Side-chain substitutions in a nanobody against an archaeal WGR domain-containing protein

The target was a WGR domain-containing protein from a Candidatus Woesearchaeota archaeon, possibly a single domain of it: MPLPSASPPHNLLPFVIFTYSIENLSKTDKVRFYYAIKGRDGKSGIVKEWNIQQLGRAVLLVPESHEHDVRAFLEHWKSAFESRRVWTVGQ

The starting nanobody, numbered sequentially rather than by an antibody scheme, was: DVQLQASGGGSVQAGGSLRLSCVASQNIFSFFLLGWYRQVPGSQRERVALILNDRIRYAGSVEGRFTISRDNAKNSIYLQMNNLKPEDSAVYYCRAIDDEFYWGQGTQVTVSS

All structures and binding effects described here were computed, so however plausible they seem, none is a measurement.

The first mutant carried Asn53→Lys in CDR2 and was predicted to bind less well than the starting nanobody, which remained the template for further changes. Asn53 had made a hydrogen bond to the backbone of the target's Ala72. With lysine, the nanobody could not be placed reliably on the target. A long, charged side chain may have been a poor fit so close to a helix.

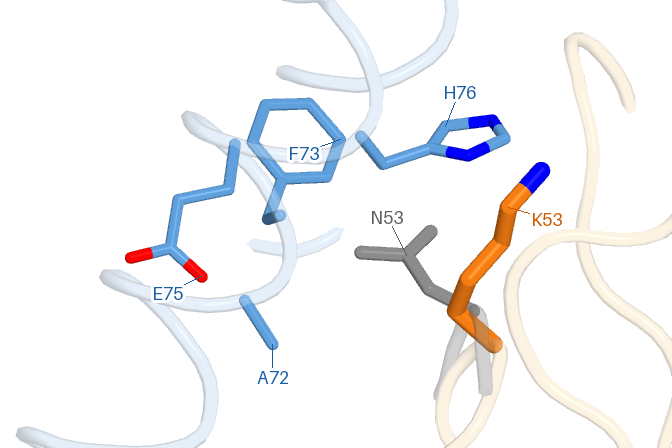
Asn53→Lys near target Ala72, Phe73, Glu75 and His76, with the old side chain in gray, the new one in orange and target residues in blue. Dashes in these pictures mark polar contacts in a single prediction; the text follows the consensus of the predictions, so the two can differ.

Phe32→Met, in CDR1, was predicted to be tolerated, but brought no gain and was not kept. The phenylalanine ring had rested against the target's Trp50, Ala72, Phe73 and His76. Methionine reached only the last two, and the nanobody's Arg47 lost its hydrogen bond to target His66. A large, flexible hydrophobic side chain apparently covered enough of this aromatic patch to stand in for the ring.

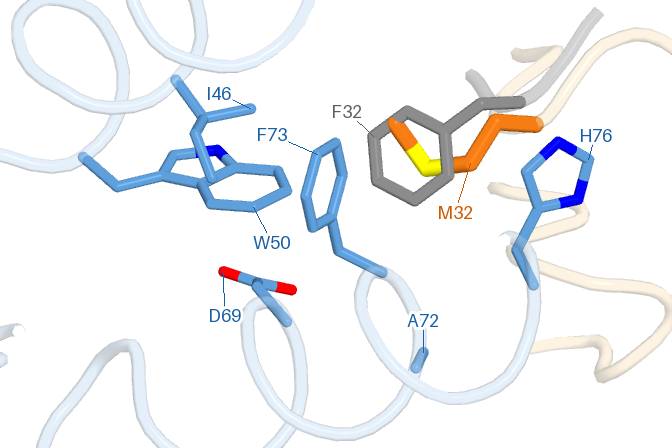
Phe32→Met among target Trp50, Ala72, Phe73 and His76.

With Arg95→Tyr in CDR3, predicted affinity fell. Arg95 had formed a salt bridge with the target's Glu49, and the mutant had no well-defined binding mode. Tyrosine can donate a hydrogen bond, but it offers a carboxylate no positive charge, which probably accounted for the loss.

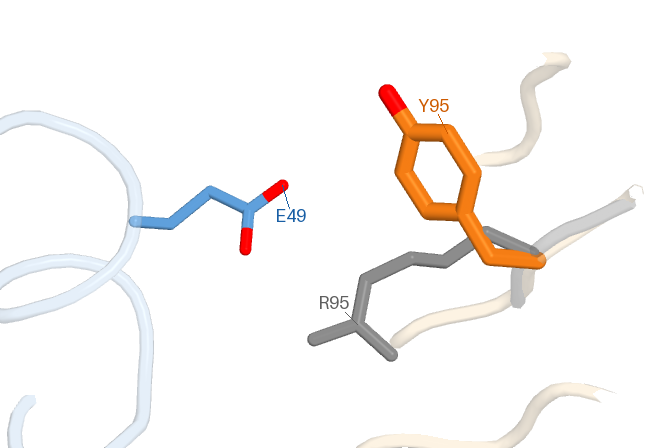
Arg95→Tyr laid onto the template's pose, beside target Glu49.

The double mutant Phe32→Val with Arg55→Asn was predicted to impair binding, and its position on the target was uncertain. Valine is much smaller than the ring that had spanned the patch around target Phe73. In CDR2, asparagine could not reproduce the salt bridge from Arg55 to target Glu75. Either substitution, or both, could have been responsible.

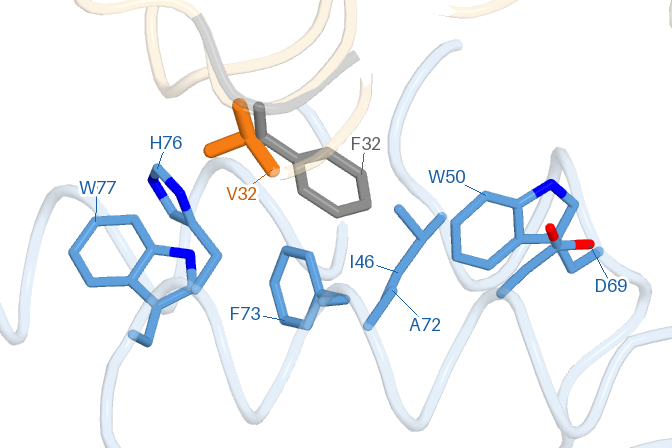
Phe32→Val, one of the two substitutions, near target Trp50, Ala72, Phe73 and His76.

Asp98→Gln in CDR3 was predicted to improve binding, and this mutant became the template. Aspartate had made no consistent contact with the target, while glutamine just grazed the target's Arg32 and His76. Such light contacts hardly explained the gain. Removing one charge from the acidic run of Asp98, Asp99 and Glu100 may have helped the loop settle.

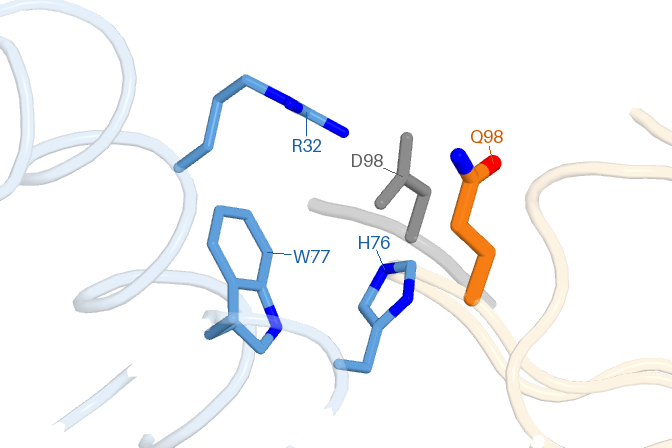
Asp98→Gln near target Arg32, His76 and Trp77.

Predicted affinity dropped sharply with Arg55→Tyr, and the substitution was set aside. In this template, Arg55 only brushed the target's Glu75, yet the tyrosine mutant gave no dependable model of the complex. The loss of so slight a contact seemed too little to explain this, and the ring may have been hard to accommodate among its neighbours.

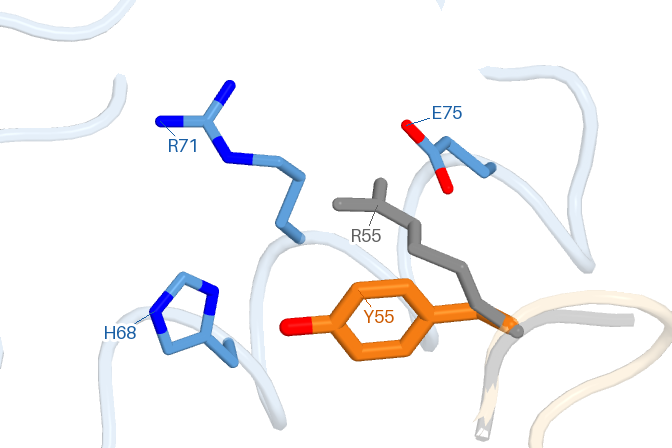
Arg55→Tyr laid onto the template's pose, near target His68, Arg71 and Glu75.

Leu52→Thr, also in CDR2, was predicted to be very damaging. Leucine had lain against the target's His68 and Ala72, one helical turn apart, and with threonine the docking became uncertain. The shorter, more polar side chain probably could not cover that stretch of helix.

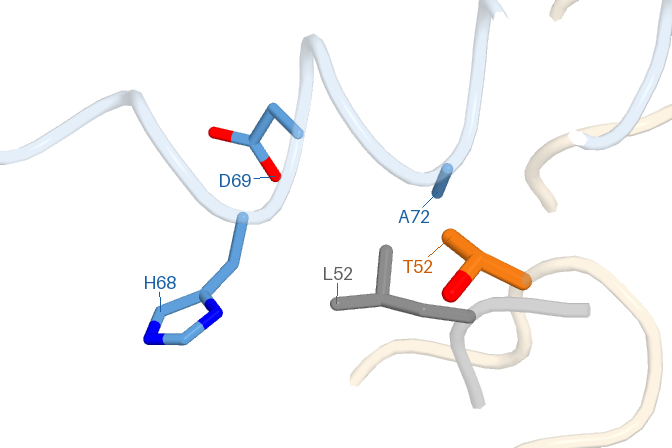
Leu52→Thr facing target His68, Asp69 and Ala72.

A larger residue at the same position, Leu52→Phe, was predicted to impair binding severely. No convincing complex emerged to replace the one in which leucine met target His68 and Ala72. Phenylalanine is amply hydrophobic, so its rigid bulk was the likelier problem. Together with the threonine mutant, this suggested a space that suited leucine's size and shape.

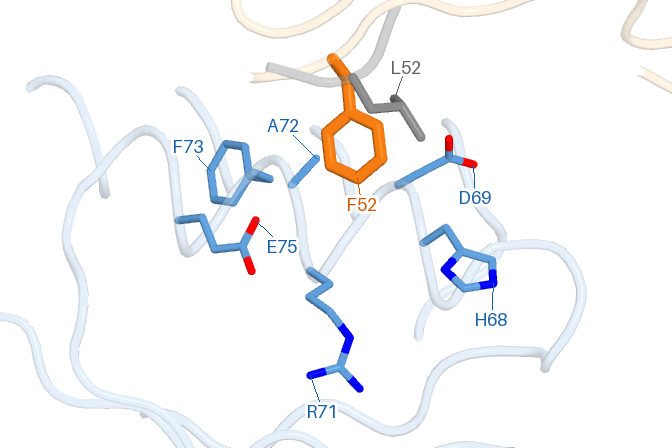
Leu52→Phe laid onto the template's pose, near target His68, Asp69, Ala72 and Phe73.

Phe32→Ser brought a steep fall in predicted affinity. The ring that had contacted target Trp50, Ala72, Phe73 and His76 gave way to a small polar group, and the nanobody no longer had a clear place on the target. Since methionine had been tolerated, the position seemed to need hydrophobic bulk more than an aromatic ring as such.

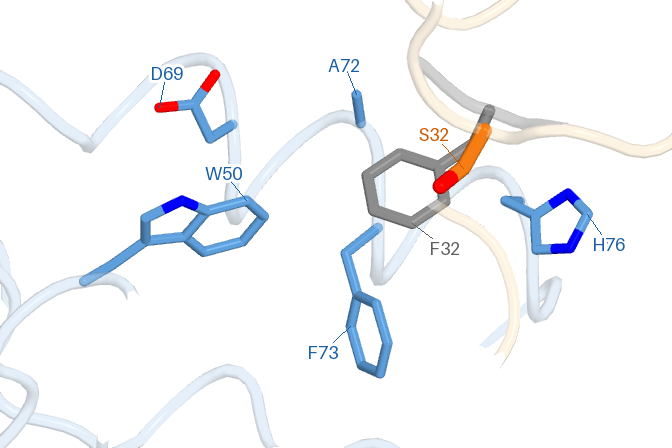
Phe32→Ser laid onto the template's pose, near target Trp50, Ala72, Phe73 and His76.

Gln98→Gly was predicted to be advantageous and was carried into a new template. Glycine gave up the faint contact with target Arg32 and stayed just within reach of His76, while the neighbouring nanobody residue, Asp99, gained a hydrogen bond to His76. Elsewhere, Asn53 lost its bond to the backbone of target Ala72, and Phe101 lost contact with target Glu49. Glycine permits backbone angles that other residues resist, so it may have let CDR3 present Asp99 more favorably.

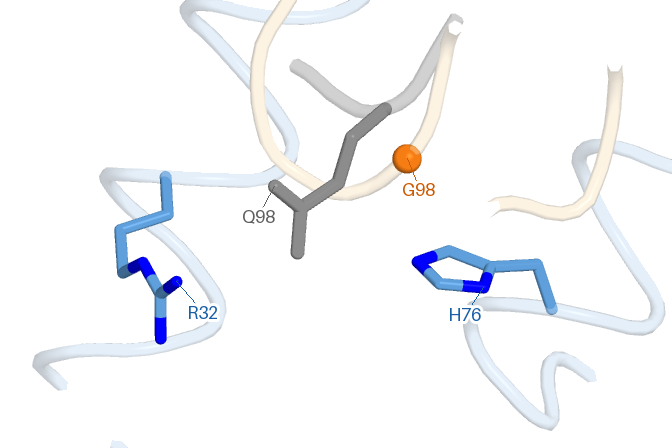
Gln98→Gly near target Arg32 and His76.

Leu50→Gly in CDR2 left predicted affinity essentially unchanged, and the template kept its leucine. That side chain had only skimmed the target's Asp69. Glycine made no lasting contact, and the hydrogen bond from nanobody Arg47 to target His66 disappeared. As in the Phe32→Met mutant, that bond appeared to be dispensable.

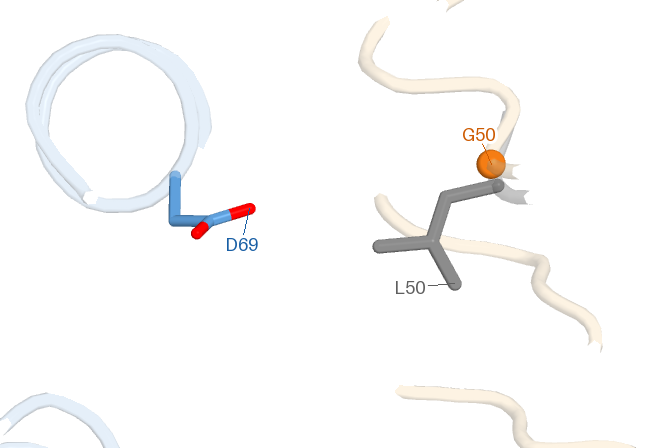
Leu50→Gly beside target Asp69.

Arg55→Tyr was then tried on the Gly98 template, where it was predicted to be highly damaging. Here Arg55 had a full salt bridge to the target's Glu75, and the mutant could not be docked with confidence. Losing the charge pair may have contributed, but tyrosine had fared as poorly when that contact was faint, which pointed to some difficulty in fitting the ring.

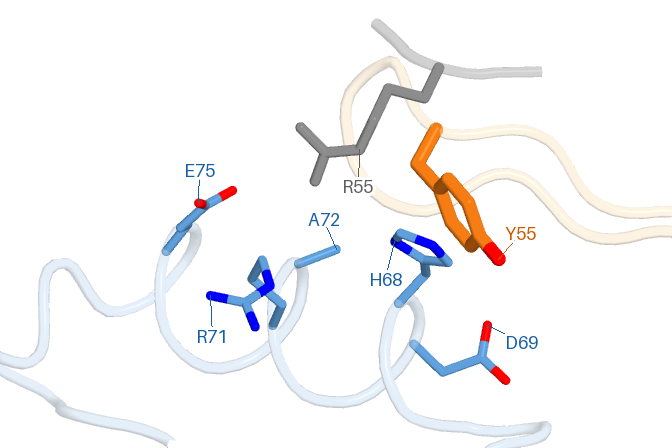
Arg55→Tyr near target His68, Arg71, Ala72 and Glu75.

Asp54→Thr in CDR2 was predicted to be neutral and was not adopted. Neither residue made a persistent contact with the target. Next door, Arg55 lost its salt bridge to target Glu75 at no evident cost, another sign that this bridge was not essential.

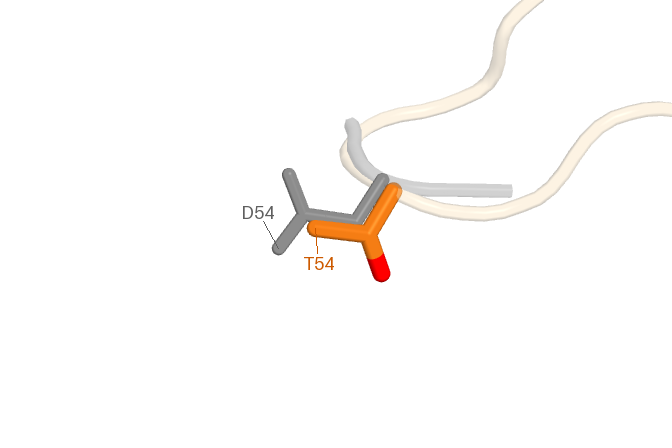
Asp54→Thr, with no target residue close enough to be drawn.

When Arg55→Tyr was combined with Arg57→Glu in CDR2, predicted affinity rose, and both substitutions entered the template. Previously, Arg55 had paired with the target's Glu75, while Arg57 had leaned against target His68 and formed a hydrogen bond to it. Now Tyr55 lay against His68, and Glu57 had no regular partner on the target. The nanobody also lost the hydrogen bond from Arg47 to His66 and the contact between Leu52 and Ala72.

Tyrosine alone had been predicted to be very damaging on the same template, so its benefit depended on the change at position 57. One reading is that Arg57 had occupied the space beside His68 that the ring needed. Glu57 was not tried alone, and its own contribution remained unknown.

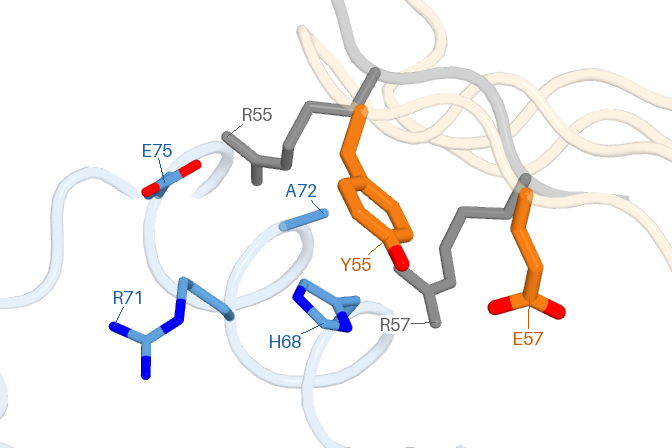
Arg55→Tyr and Arg57→Glu near target His68, Arg71, Ala72 and Glu75.

Phe101→His in CDR3 was predicted to weaken binding greatly. Phenylalanine had covered the target's Ala36, Gly45 and Ile46, a nonpolar surface formed by helix and loop residues, and with histidine the complex was poorly defined. Histidine keeps a flat ring, but it is smaller and more polar, and burying its nitrogens on such a surface was probably costly.

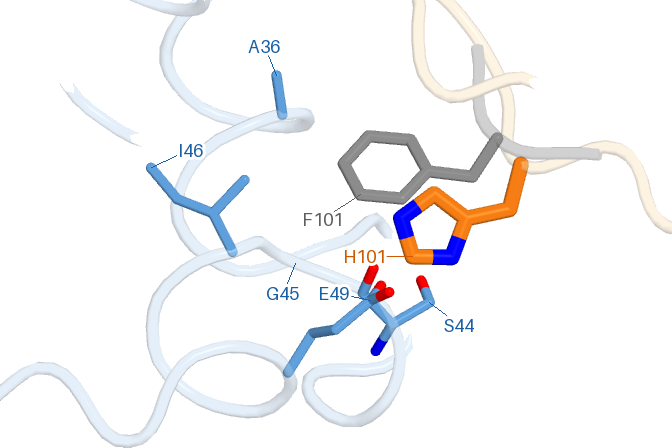
Phe101→His laid onto the template's pose, near target Ala36, Gly45, Ile46 and Glu49.

Pairing Leu33→Ser in CDR1 with Gly98→Leu in CDR3 lowered predicted affinity by a wide margin. Leu33 had lightly touched the target's Trp50 and Asp69, whereas serine held no contact. Leu98, like glycine, only grazed target His76. The nanobody's Ile97 gained contact with target Trp50, and Phe101 with both Glu49 and Trp50. However, Asp99 lost its hydrogen bond to His76 and its contact with Trp77, and Arg47 came away from His66. The new contacts evidently did not compensate. The changes at Asp99 fitted the idea that glycine helped shape CDR3, although the effects of the two substitutions could not be separated.

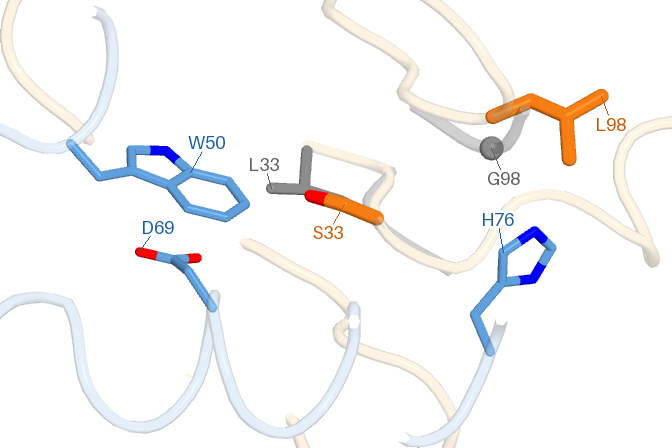
Leu33→Ser and Gly98→Leu near target Trp50, Asp69 and His76.

For Arg95→Asn, the prediction was a large loss of affinity. Asparagine is short and neutral, so it could not keep the salt bridge to the target's Glu49, and no reliable binding orientation was found. Two uncharged replacements of very different size had now been unfavorable, suggesting that arginine's charge mattered, perhaps along with its reach.

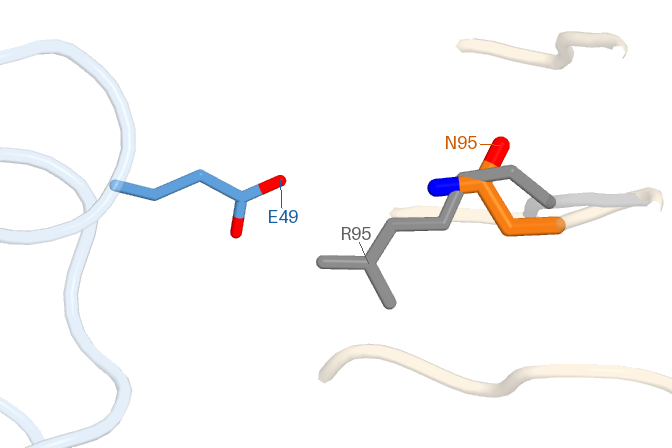
Arg95→Asn laid onto the template's pose, beside target Glu49.

Phe29→Ser in CDR1 was predicted to improve binding and was kept. Neither phenylalanine nor serine made a sustained contact with the target, so the contacts did not explain the result. An indirect effect on the loop carrying Phe32 was possible, but only a guess.

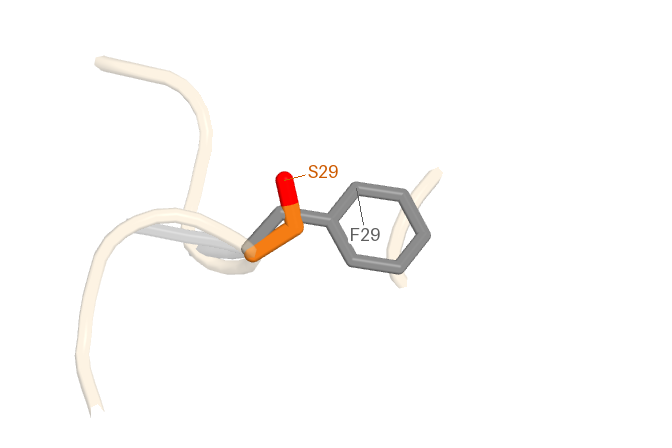
Phe29→Ser, with no target residue near enough to be shown.

That mutant was the best design overall. It differed from the start by Phe29→Ser, Arg55→Tyr, Arg57→Glu and Asp98→Gly, had a confidently modelled interface, and was predicted to bind far better than the starting nanobody.

Its sequence was: DVQLQASGGGSVQAGGSLRLSCVASQNISSFFLLGWYRQVPGSQRERVALILNDYIEYAGSVEGRFTISRDNAKNSIYLQMNNLKPEDSAVYYCRAIGDEFYWGQGTQVTVSS

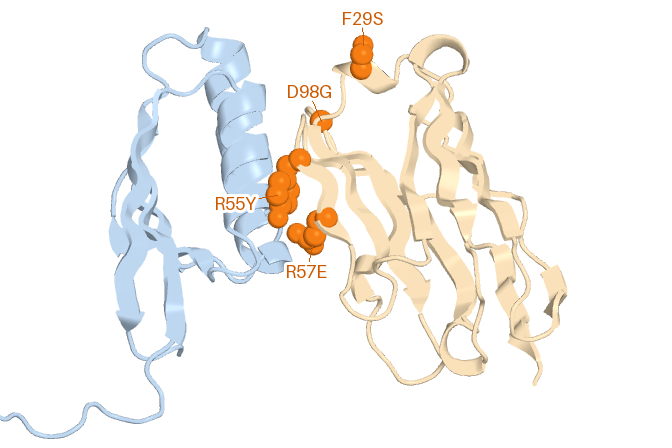
The whole final complex, with the target in pale blue, the nanobody in pale orange and the side chains that differ from the start as orange spheres.

Against this target, the predictions favored three hydrophobic anchors on the nanobody. Position 32 needed a large nonpolar side chain, phenylalanine or methionine, for the target patch of Trp50, Ala72, Phe73 and His76. Position 52 suited leucine, which ended up against target His68 and Asp69. Position 101 preferred phenylalanine to histidine over target Ala36, Gly45 and Ile46.

Among the polar contacts, the predictions most clearly favored Arg95 opposite target Glu49. Asn53, preferred to lysine, finished against target Ala72 with a hydrogen bond to Glu75. Arg47 formed a salt bridge with target Asp69 and touched His66, while Asp99 bonded to target His76 and rested against Trp77, though neither of these nanobody residues was tested by substitution. Around these contacts, the predictions favored glycine at 98, serine at 29, and tyrosine at 55 against target His68 when accompanied by Glu57. Positions 50 and 54 each tolerated the one change tried.

The predictions argued against a small polar residue at 32, a smaller or bulkier one at 52, a polar ring at 101, a neutral residue at 95, and tyrosine at 55 while Arg57 remained in place.